User: My target is the PH domain of the human serine/threonine-protein kinase MRCK beta, and I have a 91-residue minibinder for it. What is the site like?

Target: GTAYKGHVKVPKPTGVKKGWQRAYAVVCDCKLFLYDLPEGKSTQPGVIASQVLDLRDDEFSVSSVLASDVIHATRRDIPCIFRVTASLLGAPSKTSSLLILTENENEKRKWVGILEGLQS

Starting binder: SEAERIRREVMRLVFRAIGEMRRLINAVNRGDERRIRRIIREIRRLVRELNRYPGVEAKMFVDEDGSLVTVLIIIGGRSRVFALFAMLKPQ

Folding the sequences together gives this model.
């Protein structure tokens, strides 16, 4: 079943304006699914995931970030950011390091707690 | 060849699943609960059919509060992945 889900922000793709974009994240089946949310007021994510991280991977890790980690994040946002590193499904031998910005520190703790629970 | 026929049939089912997920979103937007249930049953059937093919793993997840549907289809181990999503309730 679904272990956790919710709205998050992720960095905009390389080559686009710097900043964050809205996304919807789902942790299910020891995987992290990431779905884009269209710009504007839409509440329905796109049907097809933009990324799927395999959390059963030996290199799966979750960590906080430092201000020096080269994200143009405001000082207020840094405590609400965490990093997930894991293998990508659909891209053999490829890992991804994904930054996730949550609404507040409480949400970050919830996400991190769920993800750390899968690391065993 | 037989391998080509299998690949074509698998992709046909994948595209049908994508289409059903889009119809599911439309049914949710209309509040058509009977159609939502019908579409979910069809997606389950497609997932079962996909799993009959060699090299295909397909799963459907409906979360406990019924708020979303996820369909994961993996073809050829980890080489091709389709992860489909529909939100059934506002978040």
């Amino acid at each position: 079943g679904t272990a956790y889900k919710g709205h998050v922000k992720v960095p905009k793709p390389t080559g686009v304006k710097k900043g964050w974009q809205r996304a919807y994240a789902v942790v299910c089946d020891c995987k992290l699914f990431l779905y884009d949310l269209p710009e504007g007021k839409s509440t329905q994510p796109g049907v097809i995931a933009s990324q799927v991280l395999d959390l059963r991977d030996d290199e799966f890790s979750v960590s906080s970030v430092l201000a020096s980690d080269v994200i143009h994040a405001t000082r207020r946002d840094i405590p609400c950011i965490f990093r997930v590193t894991a293998s990508l499904l659909g891209a053999p031998s490829k890992t991804s390091s994904l930054l996730i910005l949550t609404e507040n520190e409480n949400e970050k703790r919830k996400w991190v707690g769920i993800l750390e629970g899968l690391q065993s | 060849s037989e391998a080509e026929r299998i690949r074509r049939e698998v992709m046909r089912l994948v595209f049908r699943a994508i289409g059903e997920m889009r119809r599911l979103i439309n049914a949710v937007n209309r509040g058509d609960e009977r159609r939502i249930r019908r579409i979910i049953r069809e997606i389950r059937r497609l997932v079962r059919e996909l799993n009959r093919y060699p090299g295909v793993e397909a799963k459907m997840f409906v979360d406990e509060d019924g708020s979303l549907v996820t369909v994961l289809i993996i073809i050829g181990g980890r080489s091709r992945v389709f992860a489909l999503f529909a939100m059934l309730k506002p978040q």

Model: The site spans target strands bearing Y24, V26, F33 and Y35, loops around P45 and L89, and charged residues including K5, D29 and D54. The binder's third strand forms backbone hydrogen bonds with target V47 and A49. All structures here are predicted, and each outcome comes from comparing computed interfaces rather than from measurement.

User: Call the best design so far the parent. What do G66D, in a loop, and M87P, in the third strand, do together?

Model: This candidate ranks lower than the parent. D66 gains a salt bridge to target K5. However, M87 lies against target Y24 and P45 and makes a backbone hydrogen bond to Q44, whereas proline only contacts Q44. That lost packing may outweigh the new charge pair.

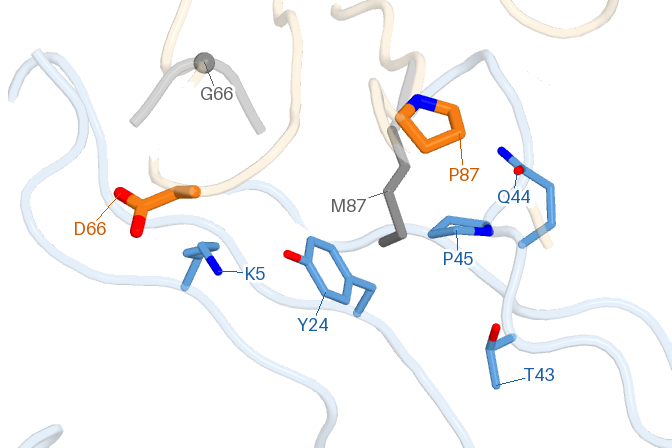
M87P and G66D near target K5, Y24, Q44 and P45, with old side chains gray, new ones orange and target residues blue. Only one of the repeated predictions is pictured each time, with dashes for its possible hydrogen bonds; the discussion ignores those that don't recur across predictions.

User: How about V62L in the first strand with V81A in the third?

Model: The pair scores about level with the parent, which stays. Neither residue at 62 steadily touches the target. A81 keeps valine's contact with target L89 and gives up G90, apparently at little cost.

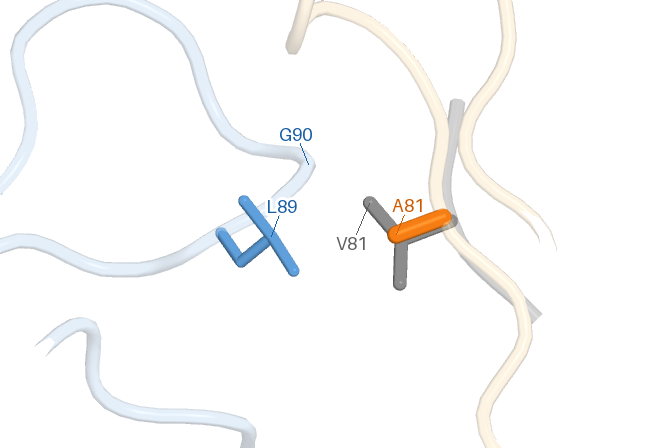
V81A beside target L89 and G90.

User: What about I25Q in the first helix, plus the loop substitutions S67D and Q91Y?

Model: Together they are predicted to weaken binding. Q25 still meets target Q44, and D67 turns a hydrogen bond to target K5 into a salt bridge. Y91 rests on target H7 and T43, abandoning glutamine's hydrogen bond to Y24. That loss may matter, but the effects cannot be separated.

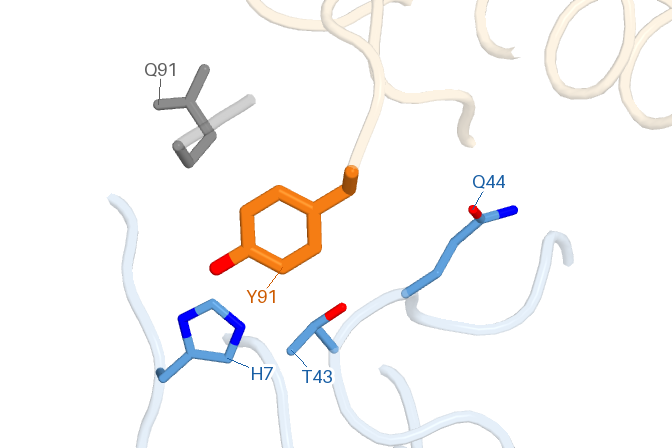
Q91Y near target H7, T43 and Q44, with the old binder laid onto the new pose.

User: And M87P alone?

Model: It scores below the parent. Proline only grazes target Q44, leaving Y24 and P45 without methionine's contact. Its short ring probably cannot cover that surface, and proline also suits strands poorly because it restricts the backbone and lacks an amide hydrogen.

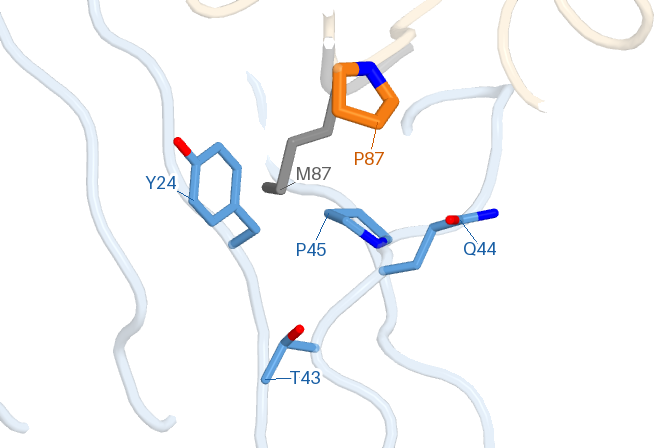
M87P with target Y24, T43, Q44 and P45.

User: And G66D alone?

Model: The ranking hardly moves, so G66 stays. Here aspartate, like glycine, makes no lasting target contact. The two single substitutions point to proline as the source of their combined drop.

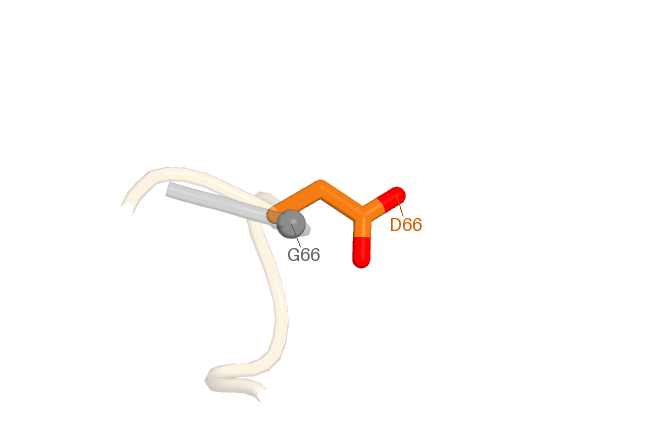
G66D, with no target residue close enough to draw.

User: What happens with V81I and M87H, both in the third strand?

Model: The candidate ranks far lower. I81 keeps valine's contacts and adds target V52. H87 retains target Y24 but loses P45 and the backbone hydrogen bond to Q44. A polar ring on this largely nonpolar patch is the likelier cause, though it is not tested alone.

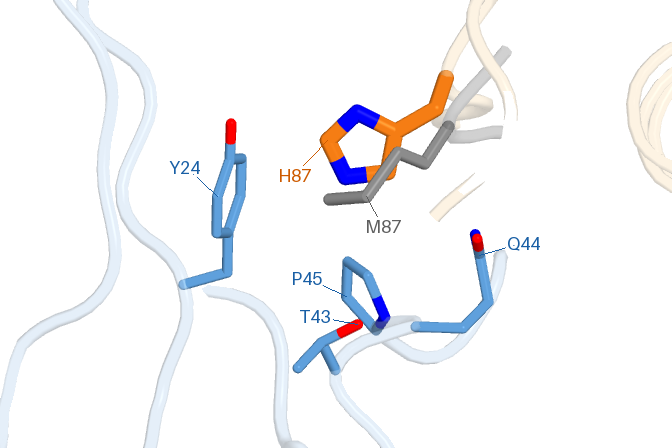
M87H among target Y24, T43, Q44 and P45.

User: How do D65W in the loop and A86Q in the third strand fare?

Model: They score below the parent. Q86 hydrogen-bonds to target Q44, which alanine only brushes, but W65 hardly reaches target K5, aspartate's salt-bridge partner. The new hydrogen bond may not repay the lost charge pair.

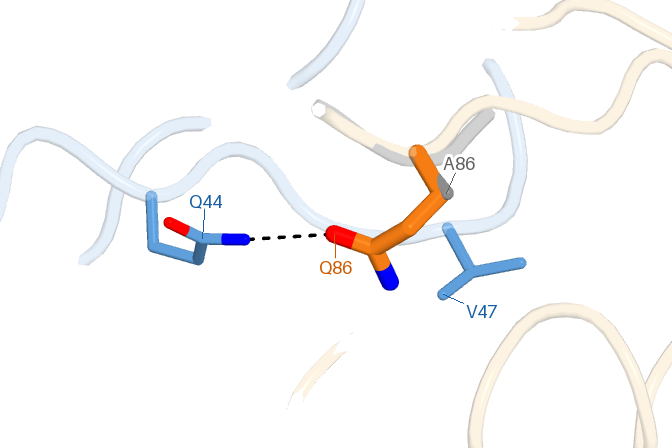
A86Q beside target Q44 and V47.

User: Suppose I combine I74N in the second strand with V81A and M87F.

Model: That is predicted to weaken binding greatly. I74 has no steady target contact, while N74 hydrogen-bonds to target D29, and binder K59 and F61 both lose their hold on D29. A81 touches target K31 and L89, and F87 preserves methionine's contacts. Since V81A is tolerated in an earlier pair, disruption around asparagine is a plausible explanation.

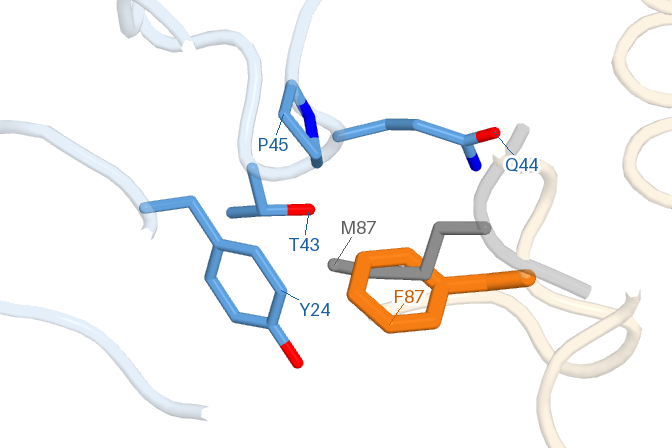
M87F near target Y24, T43, Q44 and P45.

User: What about M87F with T70L, in the second strand?

Model: This candidate ranks higher and becomes the parent. F87 covers target Y24 and P45, as methionine does, though without the backbone hydrogen bond to Q44. An aromatic ring is generally a good partner for tyrosine and proline. L70 loses threonine's contact with target F33, while binder helix residues I18, M21 and R22 now reach the target loop at V47 and I48. Neither substitution earns sole credit, but F87 now looks an unlikely cause of the previous drop.

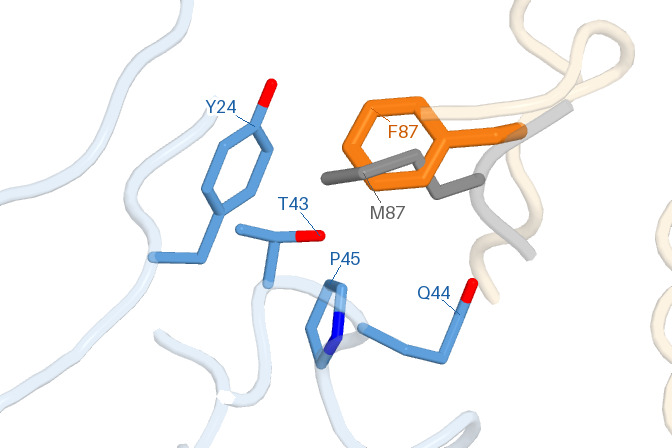
M87F shown with target Y24, T43, Q44 and P45.

User: From that parent, what do S79D and F85L in the third strand do?

Model: They score far below it. In the parent, S79 touches target G90 and F85 sits against target Y24, Y35 and P45. The candidate cannot be placed reliably on the target, so no new contacts are available to explain the fall.

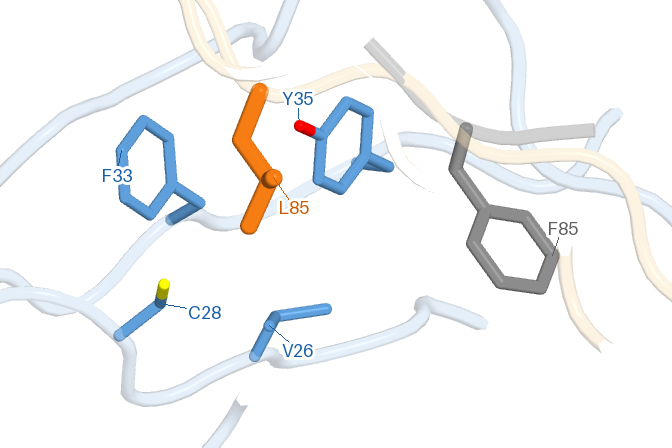
F85L near target V26, C28, F33 and Y35, with the old binder overlaid on the new pose.

User: And A17L in the first helix, together with L70T and V81Y?

Model: The result is roughly a tie, and the parent stays. Position 17 remains off the interface, T70 skims target V26, C28 and Y35, and Y81 adds target V52 and G90 to its L89 contact. Helix contacts with target V47 and I48 are lost, perhaps offsetting those gains.

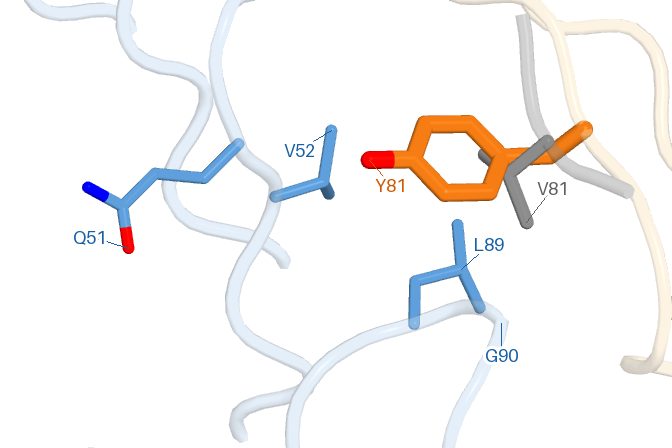
V81Y with target Q51, V52, L89 and G90.

User: What does L68F, in the second strand, do by itself?

Model: It is predicted to strengthen binding and is carried forward. L68 has no steady target contact in the parent, whereas F68 reaches target T2, K5 and V26. Binder L70 and L72 also settle against target F33. The larger ring probably fills space that leucine leaves open and helps seat the strand.

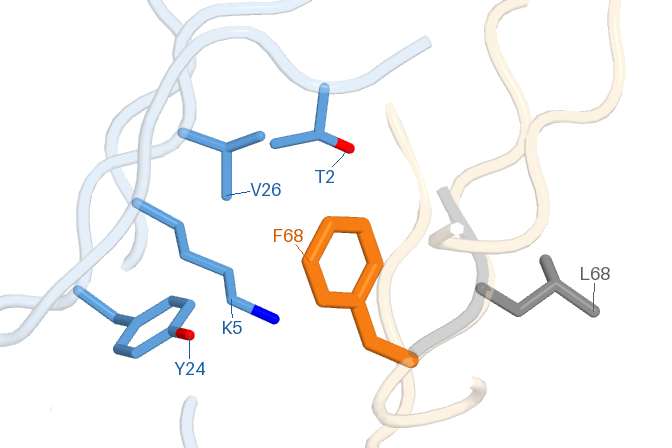
L68F near target T2, K5, Y24 and V26, with the old binder superimposed on the new pose.

User: What if that ring gains a hydroxyl, with F68Y?

Model: It ranks about the same, so F68 remains. Tyrosine keeps target T2 and K5 and adds a hydrogen bond to T2, but loses V26. Either aromatic ring seems to serve here.

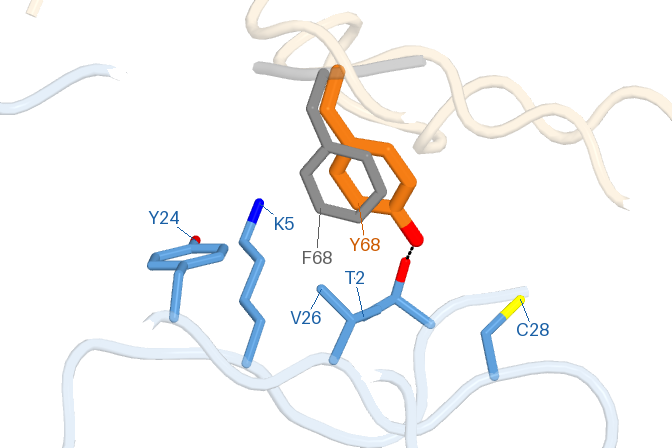
F68Y beside target T2, K5, Y24, V26 and C28.

User: How about E20L in the first helix with V62L?

Model: Predicted binding is essentially unchanged, and the pair is not kept. Neither position engages the target steadily before or after, so the added hydrophobic surface apparently finds no partner there.

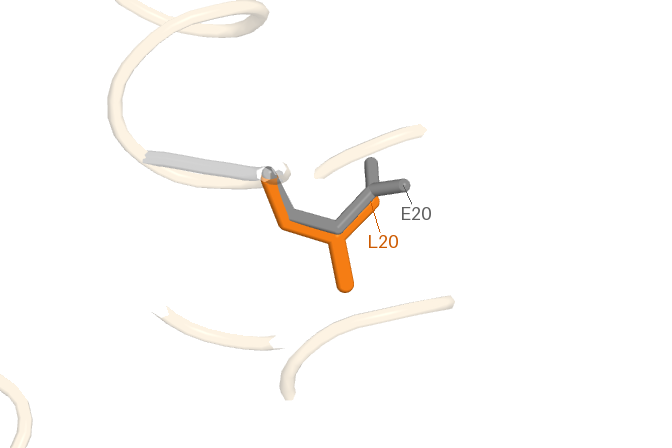
E20L, with no target residue near enough to show.

User: What about V62L and F85L with the loop substitution S67E?

Model: This candidate scores slightly above the parent, and all three are carried forward. L62 still has no steady target contact. E67 trades serine's hydrogen bond to target K5 for one to Y24, while lying along K5. L85 keeps phenylalanine's contacts with target Y24, Y35 and P45 and its backbone pairing with V47. Glutamate's reach may supply the small gain, though it is not isolated. Tolerance of L85 also casts suspicion on S79D in the earlier pair, although the parent differs.

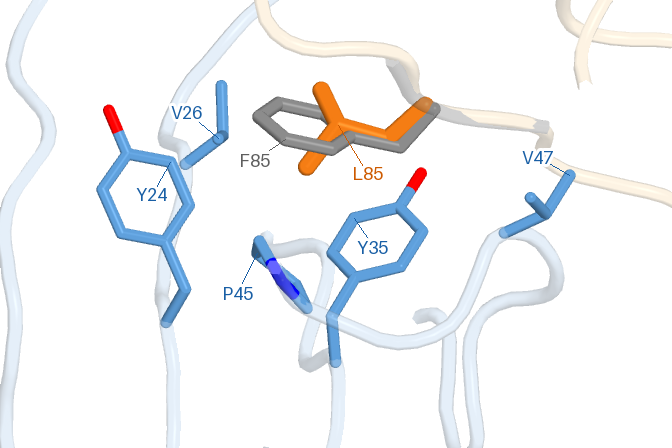
F85L among target Y24, V26, Y35, P45 and V47.

User: What does I74F do in the second strand?

Model: It ranks alongside the parent and is not adopted. Phenylalanine rests against target K31 and L89, which isoleucine only skims, but the closer contact brings no clear predicted benefit.

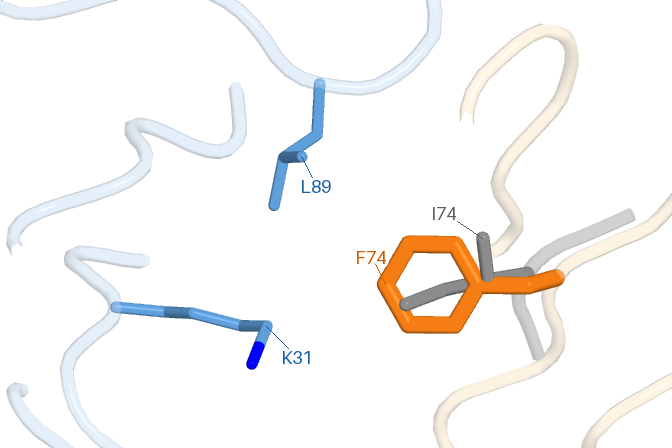
I74F beside target K31 and L89.

User: And D65I, E67Y and F87N together?

Model: The combination is predicted to weaken binding. I65 and Y67 make no steady target contacts, giving up the salt bridge to target K5 and the hydrogen bond to Y24, respectively. N87 scarcely reaches target Y24, Q44 and P45, which phenylalanine covers. Any of these losses could contribute.

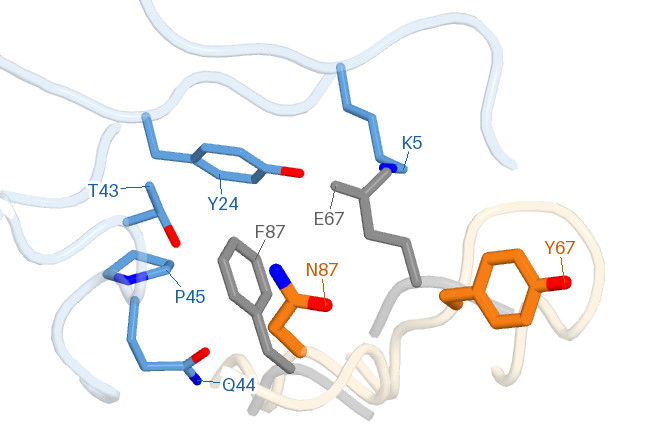
F87N and E67Y with target K5, Y24, Q44 and P45.

User: How does a candidate with L70T, L85F and F87P compare?

Model: It ranks far lower. T70 loses leucine's contacts with target V26 and F33, while F85 makes the same contacts as L85. P87 keeps target Q44 but loses Y24 and P45. Proline is the main suspect given its effect alone, and T70 may add to the cost.

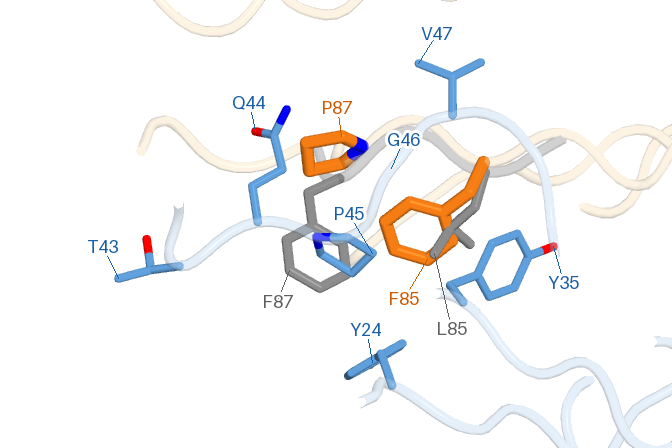
L85F and F87P near target Y24, Y35, Q44, P45 and V47.

User: Which design ranks highest overall?

Model: The one carrying V62L, S67E, L68F, T70L, F85L and M87F. It scores far above the start, and its interface is predicted with confidence.

Final binder: SEAERIRREVMRLVFRAIGEMRRLINAVNRGDERRIRRIIREIRRLVRELNRYPGVEAKMFLDEDGEFVLVLIIIGGRSRVFALLAFLKPQ

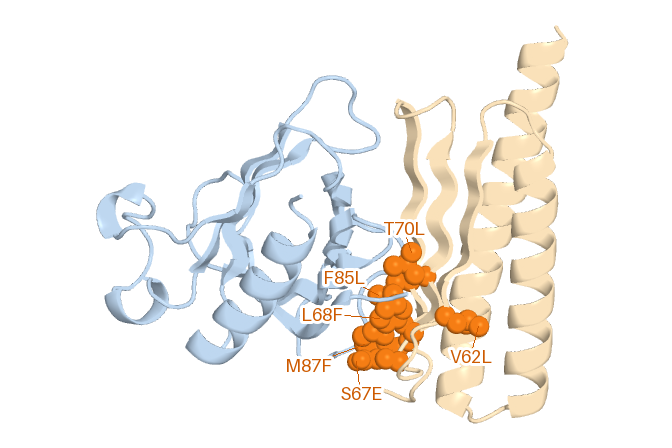
The whole final complex, with the target pale blue, the binder pale orange and side chains that differ from the start as orange spheres.

User: So what does this target want from a binder?

Model: The predictions favor a paired strand surrounded by hydrophobic side chains. Binder A83 and L85 bond to the backbone of target A49 and V47. Position 87 does best with a large nonpolar residue, such as phenylalanine, over target Y24 and P45, while 85 accepts leucine or phenylalanine. An aromatic ring at 68, beside target T2 and K5, is the one gain shown by a single substitution. Binder L70 and L72 cover target F33, and 81 appears to tolerate several sizes beside target L89.

Around that core, the favored design places acidic D63, D65 and E67 by target K5. Binder K59 and R78 form salt bridges with target D29 and D54, and binder F61 lies against target C28 and D29, though no candidate varies those three positions.

The predictions disfavor proline at binder position 87 most clearly. Combined substitutions also suggest avoiding polar residues at 87, asparagine at 74, aspartate at 79 and hydrophobic replacements for D65. Leucines added away from the interface bring no evident predicted gain.